The site on YqeJ, a protein from Trabulsiella, poses a mixed chemical problem. Its strands expose backbone groups that need hydrogen-bond partners, right beside nonpolar phenylalanine, isoleucine and proline side chains and several positively charged arginines. A binder has to accommodate all of these on one surface.

Target sequence: MGCLILLVLGGALSYHFTFQVDKIYKPERCSAPVRVYSGDVRANLMLDFMYSSKAHSGVVSVSGTYSENNKVVGTVRREVAYTWTENKNEVRLHSVSVNKMSNDETLPDSVMDDILPDFYVYPDKNITYSILPQAQKGFLFTVGQRPIFFCAH

Starting minibinder, 88 residues: MKFEVRDPDTNEVLAVVDIDAPEPLYNYEKLDDNRTRYLFRLPPDDGDIELTVAAIIDKDGNVVSAKVWVFPADSPDDAEPLKEFTIN

The two are predicted to dock like this:
């Protein structure tokens, strides 16, 4: 059991290095469906990342619905423009602007901030991820040793 | 659909995961027509621990495999897990 975990971690570290090189030279994109709960609120979101290793920048589109007591009462549609830097095996994203793309954006910032990190809600916020390739061609976004979400091509 | 996360050493139920019910931060990735990978983060409730579970579940609700990380409750995001184990 421990040998399998160590082999997976060793393989993930090797693929992490390769993935970071690819991020430097060509754009990467992935999508992560996320279901989040806060009290009586349920948010079904899609995080769509697109970023350029060459430009050290990207955009993440946050879109979906939120529900109260199992009834959809609003929508989320925003783009967060960001820059990023690489520090060893970690990628730090810095939000530059948050653009709400639709008149149908009705999720209050206070609710959004309760269910996602500040980076997705406000400009001038940071988040640091390690991005690990997975055997099924997706990527695992982690903070330290803690898995946060899978992001698939 | 629901499944139990059991400690392999003690057979204690550490959590019951409901794919269709409220969970703090829930993520998935469809692998193929029959399998989906889920990530559950089960925050502290009344215990000293917090679980992160990455599970592959088929269309019938069977757990194909799962990886579990056990963290101290209220730990920082970059904390080391107390233990890790796999369910096959």
């Amino acid at each position: 059991m421990g040998c399998l975990i160590l082999l997976v971690l060793g393989g993930a570290l090797s693929y992490h290095f390769t993935f970071q090189v690819d991020k430097i030279y060509k754009p990467e994109r992935c999508s992560a469906p996320v279901r989040v709960y806060s009290g009586d609120v349920r948010a079904n979101l899609m995080l769509d990342f697109m970023y350029s290793s060459k430009a050290h920048s990207g955009v993440v589109s946050v879109s979906g619905t939120y529900s109260e007591n199992n009834k959809v009462v609003g929508t989320v549609r925003r783009e967060v423009a960001y820059t990023w830097t690489e520090n060893k095996n970690e990628v730090r994203l810095h939000s530059v602007s948050v653009n709400k793309m639709s008149n149908d954006e009705t999720l209050p910032d206070s609710v959004m901030d309760d269910i996602l990190p500040d980076f997705y809600v406000y400009p001038d916020k940071n988040i640091t991820y390690s991005i690990l390739p997975q055997a099924q061609k997706g990527f695992l976004f982690t903070v330290g040793q803690r898995p946060i979400f899978f992001c698939a091509h | 659909m629901k499944f139990e996360v059991r400690d392999p050493d003690t057979n204690e139920v550490l959590a019951v995961v409901d794919i269709d019910a409220p969970e703090p931060l829930y993520n998935y990735e469809k692998l193929d027509d029959n399998r989906t990978r889920y990530l559950f983060r089960l925050p502290p409730d009344d215990g000293d621990i917090e679980l992160t579970v990455a599970a592959i579940i088929d269309k019938d609700g069977n757990v194909v495999s799962a990886k579990v990380w056990v963290f101290p409750a209220d730990s920082p995001d970059d904390a080391e897990p107390l233990k890790e184990f796999t369910i096959n």

Every structure here is predicted, and every verdict on binding is computed from the modelled interface rather than measured. Target residues are always marked as such, and all others belong to the binder.

In the starting model, binder strand 3 hydrogen-bonds to the backbone of target P33, R35 and F150. Strand 4 lies against target P147, I148 and F150, and E50 on strand 5 forms a salt bridge with target R146. This design is the first running best.

## Design 1: E23, N27 and L39

E23->V, N27->F and L39->W together are predicted to impair binding. Beforehand, loop residue E23 rests on target Y37, N27 hydrogen-bonds to the backbone of target P33 and F150, and L39 lies against target P147, I148 and F150. The variant has no reliable pose. Phenylalanine cannot make asparagine's side-chain hydrogen bonds, and two large rings may crowd the interface, but the three effects cannot be separated.

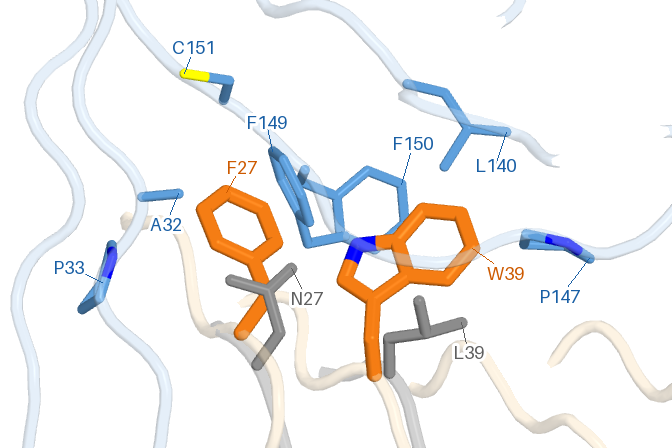
N27->F and L39->W laid onto the earlier pose near target P33, P147, F149 and F150, with old side chains gray, new ones orange and target residues blue. Each close-up shows one of several predicted models, with close polar atoms joined by dashes; the text counts only contacts that most of the models share.

## Design 2: Y28

With Y28->L alone, predicted binding is weaker than for the starting design. The tyrosine on strand 3 lies against target P33, while the leucine variant cannot be placed with confidence. Aromatic faces pair well with proline rings, so losing the flat surface is a plausible cause.

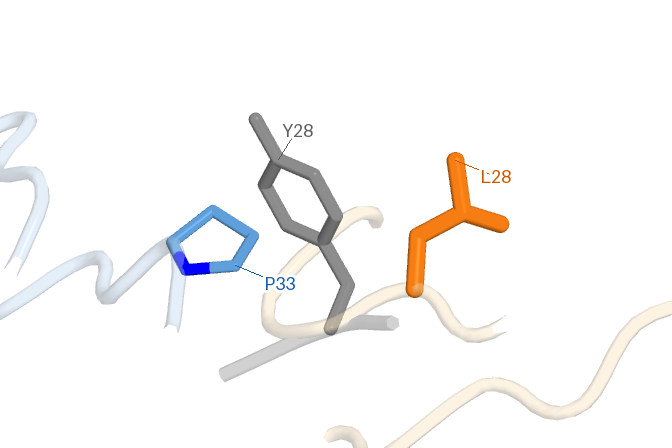
Y28->L beside target P33.

## Design 3: R37 and D78

R37->G with D78->A comes out behind in the prediction. R37 on strand 4 covers target F150, whereas loop residue D78 only grazes target V143 and G144. The new contacts are uncertain. Glycine removes the side chain that covers the ring and may also loosen the strand, though the pair is only tested together.

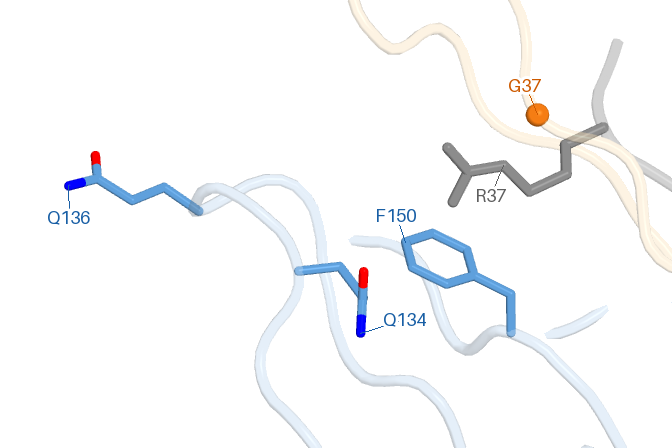
R37->G with target Q134, Q136 and F150.

## Design 4: Y26 and Y28

Y26->I with Y28->W is predicted to bind better, and becomes the running best. Position 26 keeps its backbone hydrogen bond with target R35, while its side chain shifts from that arginine to target Y37. W28 retains the contact with target P33 and also reaches target R35. Elsewhere, backbone hydrogen bonds appear from L25 to target Y37 and from P76 and D77 to target R146. The broad indole may take over the arginine contact that position 26 gives up, but neither mutation can be credited alone.

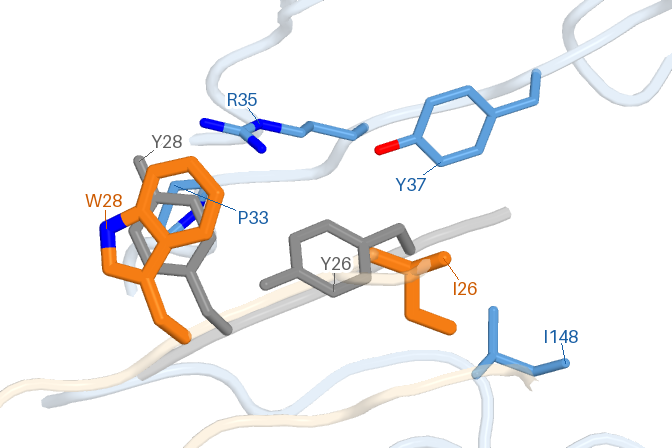
Y26->I and Y28->W among target P33, R35, Y37 and I148.

## Design 5: N27 and D77

N27->R plus D77->G is predicted to bind far worse than design 4. There, N27 bonds to the target backbone beside target F149 and F150, and loop residue D77 touches target V143 and makes a backbone hydrogen bond to target R146. No dependable pose emerges for the variant. Arginine may be too long for the bonds that asparagine makes, and glycine may make the loop more mobile.

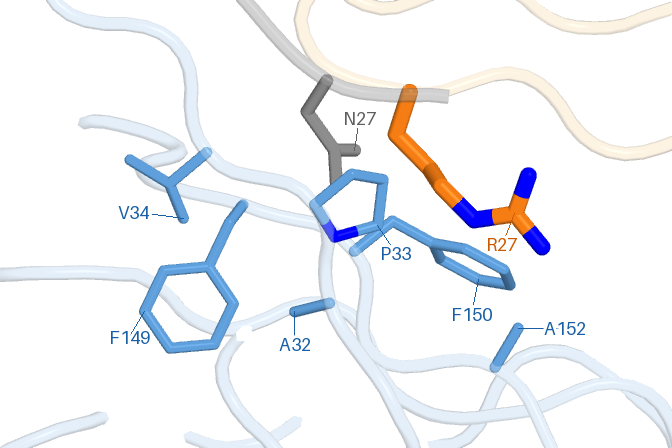
N27->R near target P33, V34, F149 and F150.

## Design 6: N27, W28 and R37

Predicted binding is much weaker with N27->V, W28->V and R37->I. These replace the amide that bonds to the target backbone, the ring over target P33 and R35, and the long side chain against target Q134 and F150. The resulting pose is uncertain. Valine and isoleucine generally suit strands, but that preference probably cannot replace the lost polarity and reach.

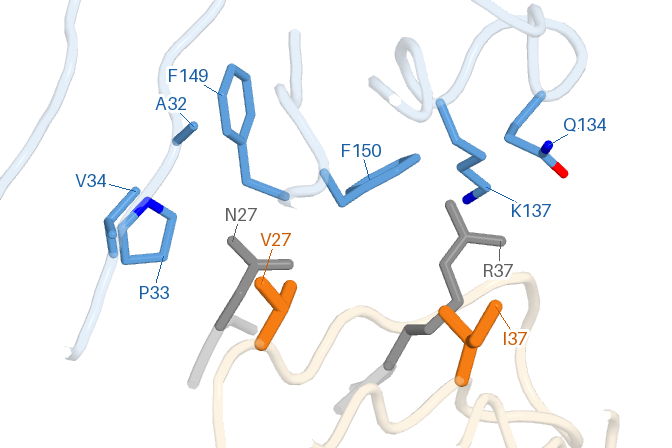
N27->V and R37->I with target P33, Q134, F149 and F150.

## Design 7: P22, W28 and R37

The combination P22->A, W28->I and R37->S falls far behind in the prediction. In the running best, loop residue P22 makes backbone hydrogen bonds to target R35 and Y37, W28 covers target P33 and R35, and R37 meets target Q134 and F150. The variant's placement is unreliable, so a looser loop and reduced coverage are only possible explanations.

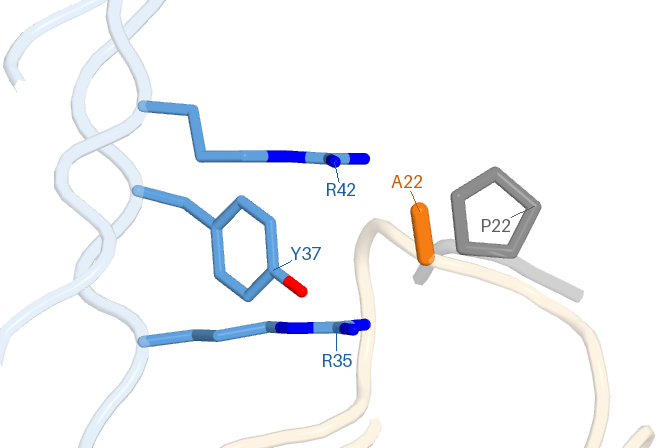
P22->A laid onto the earlier pose, with target R35, Y37 and R42.

## Design 8: P81

P81->L is predicted to improve binding and is carried forward. The loop proline touches target Q145, yet the leucine has no consistent target contact. Another part of the interface rearranges: I19 gains a backbone hydrogen bond to target R35, P22 settles against target Y37, and P24 pairs with that tyrosine's backbone. Meanwhile E23, L25 and I26 lose their contacts with target Y37. The contacts at position 81 do not explain the gain.

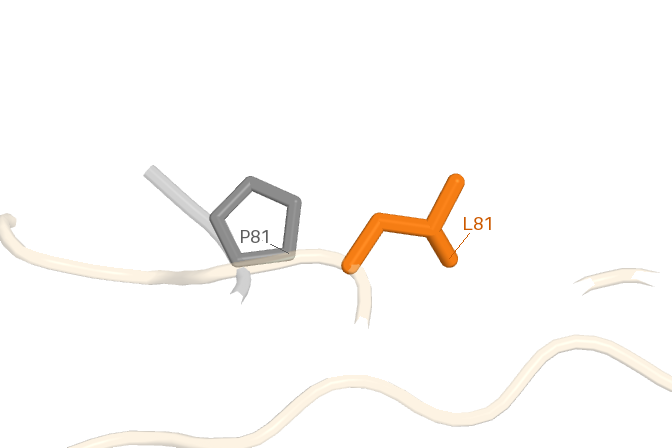
P81->L with the old binder laid onto the new pose and no target residue close enough to draw.

## Design 9: P24

P24->A makes predicted binding much weaker than in design 8. Both residues form the same backbone hydrogen bond with target Y37, so the contacts offer no explanation. Proline restricts backbone rotation, and may help by holding this loop in a shape suited to the target.

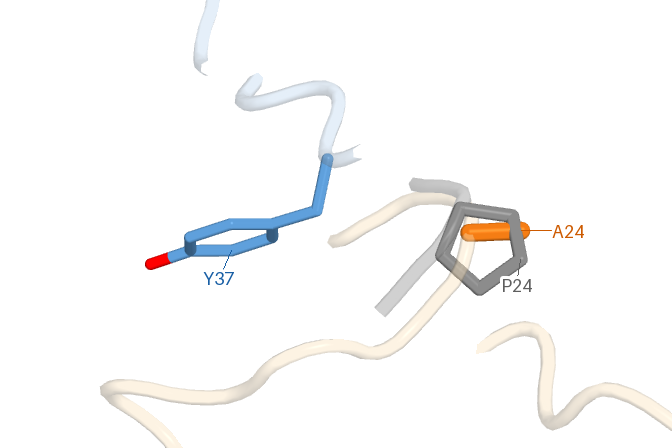
P24->A beside target Y37.

## Design 10: L25 and R37

L25->V together with R37->M is predicted to bind worse. L25 in the loop only brushes target R35 and I148, whereas V25 makes a backbone hydrogen bond to target Y37. Nearby, P22 gains backbone hydrogen bonds while I19 and P24 lose theirs. M37 still covers target F150 but no longer meets target Q134. Methionine may reproduce arginine's nonpolar stem while missing its polar tip, though the loop change could matter as much.

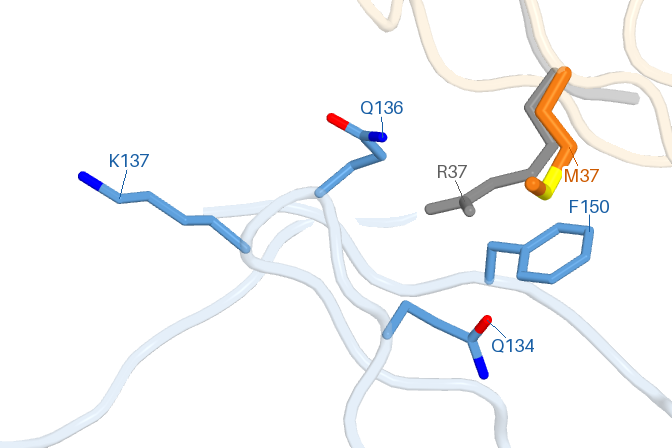
R37->M near target Q134, Q136, K137 and F150.

## Design 11: I26

The reversion I26->Y comes out far behind in the prediction. Tyrosine keeps the backbone pairing with target R35 and adds both packing and another hydrogen bond to it, while R37 loses its contact with target Q134. Added local contacts evidently do not ensure a better prediction. With W28 present, a second ring near target R35 may fit poorly, but the contacts do not account for so large a loss.

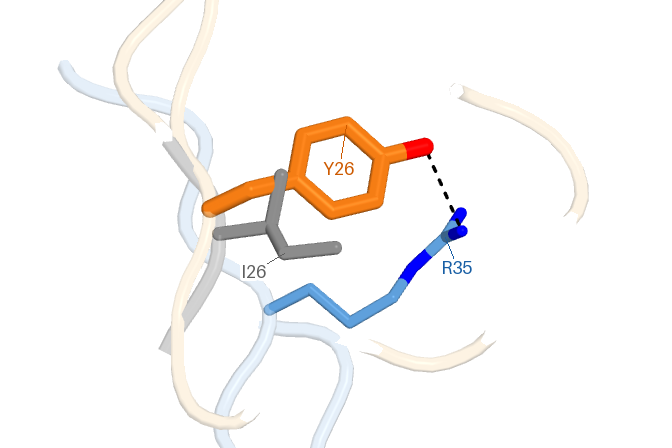
I26->Y beside target R35.

## Design 12: I19, L39 and T52

I19->Q, L39->Q and T52->W are predicted to impair binding severely. In the running best, loop residue I19 makes a backbone hydrogen bond to target R35, L39 spans target P147 through F150, and T52 on strand 5 touches target P147. The variant has no trustworthy pose. A polar amide probably suits that nonpolar patch poorly, and tryptophan may be too bulky beside it.

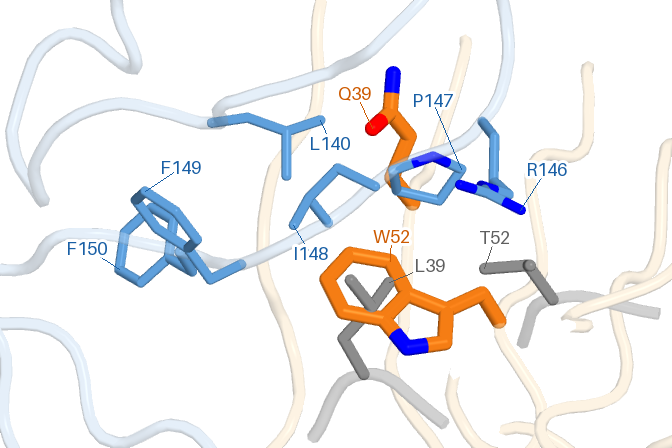
T52->W and L39->Q with target R146, P147, I148, F149 and F150.

## Design 13: L39 and E50

With L39->Y and E50->K, predicted binding is far weaker. L39 loses its compact shape against target P147 through F150, and the salt-bridge partner of target R146 becomes positive. The new arrangement is uncertain, but crowding and repulsion are both plausible, especially as R41 already puts a positive charge near target R146.

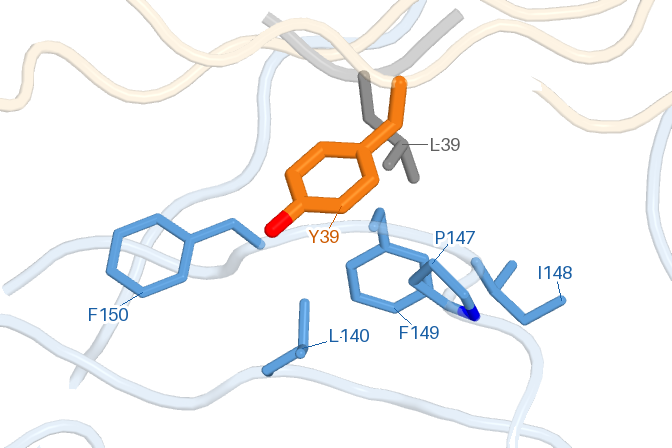
L39->Y near target L140, P147, I148, F149 and F150.

## Design 14: E29 and E50

E29->R with E50->I is predicted to bind much worse, leaving design 8 as the running best. There, E29 on strand 3 touches target A152 and E50 pairs with target R146. The variant cannot be positioned reliably. Isoleucine cannot form the salt bridge, and arginine may be unwelcome near target K137.

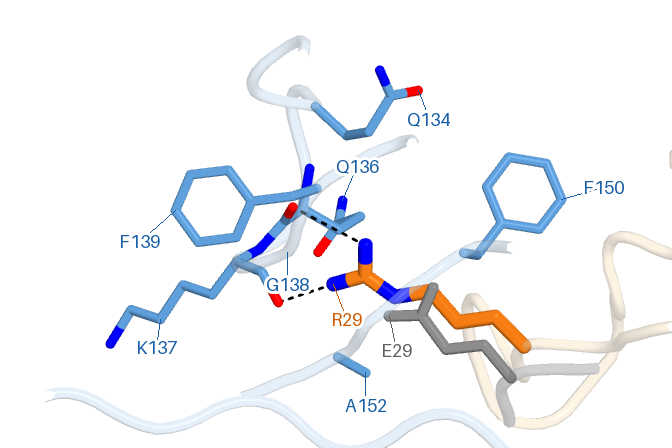
E29->R among target Q134, K137, G138, F150 and A152.

## Design 15: E29

E29->L comes out far ahead in the prediction and becomes the running best. Where glutamate touches only target A152, leucine lies against target Q134, K137, G138, F150 and A152. This single mutation suggests a niche that prefers a nonpolar side chain, which can be buried without the cost of stripping water from a charge. The loop also shifts: E23 gains packing and a salt bridge with target R42, and P22 replaces I19 in bonding to target R35. P22 and P24 lose their contacts with target Y37.

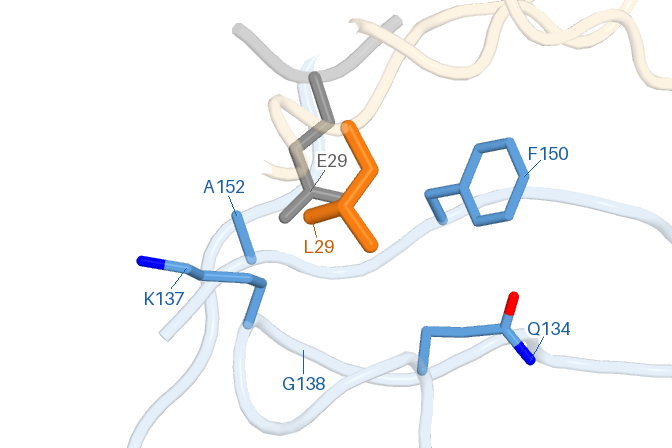
E29->L with target Q134, K137, G138, F150 and A152.

## Design 16: I49

Predicted binding is much weaker with I49->T than in design 15. Neither residue at this strand 5 position contacts the target consistently, yet P22 loses its bond to target R35 and E23 its hold on target R42. The effect appears indirect, perhaps because isoleucine supports the binder's fold better than the smaller, more polar threonine.

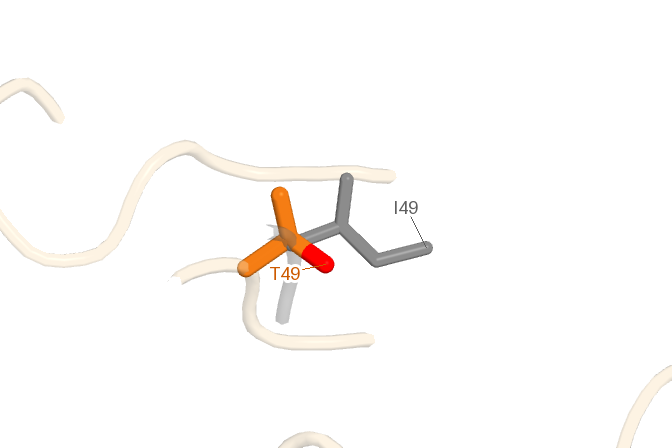
I49->T, with no target residue near enough to be shown.

## Design 17: I26 and L29

I26->F plus L29->G is predicted to impair binding greatly. F26 keeps the backbone pairing with target R35 and adds packing against target V34, R35 and I148. G29, however, loses all of leucine's contacts around target K137, F150 and A152. Emptying that niche is a likely cause, although design 11 suggests that a ring at position 26 may also be costly.

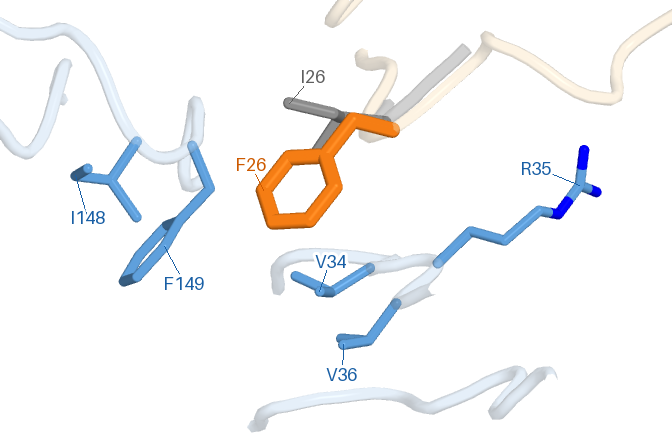
I26->F near target V34, R35, I148 and F149.

## Design 18: N27, P44 and T52

N27->S, P44->S and T52->N together are predicted to bind better than design 15, and all three are kept. S27 preserves the hydrogen bonds to the backbone of target P33 and F150 and still touches target F149, though it stops packing against target F150. Loop position 44 has no consistent target contact before or after. N52 keeps threonine's contact with target P147, adds a hydrogen bond to its backbone, and both touches and hydrogen-bonds to target R146. I26 and W28 gain packing, while L29 and L39 lose some. The new bonds from N52 are a plausible source of the gain, but no design isolates them.

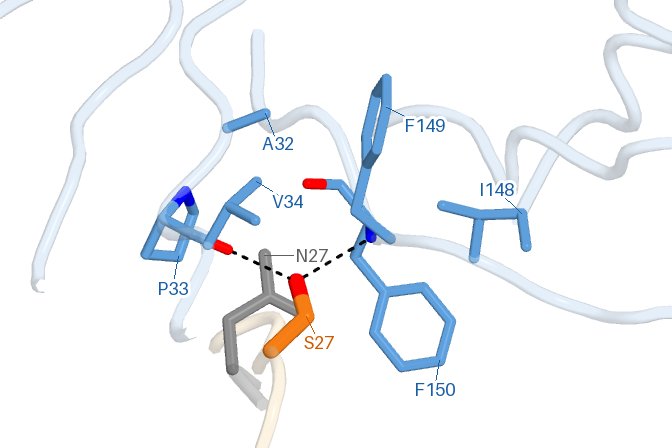
N27->S with target P33, V34, F149 and F150.

## What the target wants

Design 18 is the overall best, with predicted binding far stronger than at the start and a confidently modelled interface. It carries Y26->I, N27->S, Y28->W, E29->L, P44->S, T52->N and P81->L.

Final sequence: MKFEVRDPDTNEVLAVVDIDAPEPLISWLKLDDNRTRYLFRLPSDDGDIELNVAAIIDKDGNVVSAKVWVFPADSPDDAELLKEFTIN

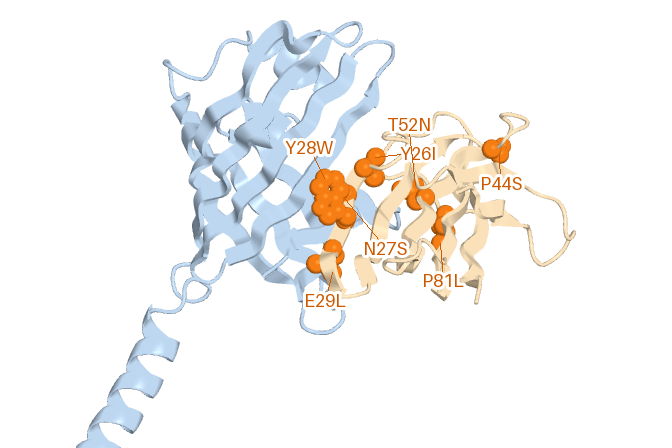
The whole final complex, with the target pale blue, the binder pale orange and side chains that differ from the start as orange spheres.

The predictions favor an interface built on strand 3. They prefer isoleucine to tyrosine at 26, where the backbone pairs with target R35, and a small polar residue at 27 to bond to the backbone of target P33 and F150. They favor an aromatic ring at 28 over target P33, and leucine at 29 beside target F150 and A152, the clearest single gain.

On the neighboring strands, the favored designs keep arginine at 37 against target Q134 and F150 and leucine at 39 on the nonpolar patch. They meet target R146 with an acid at 50 and a small amide at 52. These preferences, like that at 27, rest on combined mutations and are less certain. Single mutations also favor P24, I49 and L81, for reasons their direct contacts do not reveal.

The predictions argue against bulky or nonpolar residues at 27, losing the ring at 28, charge or glycine at 29, shortening 37, large rings or an amide at 39, and removing the negative charge that faces target R146.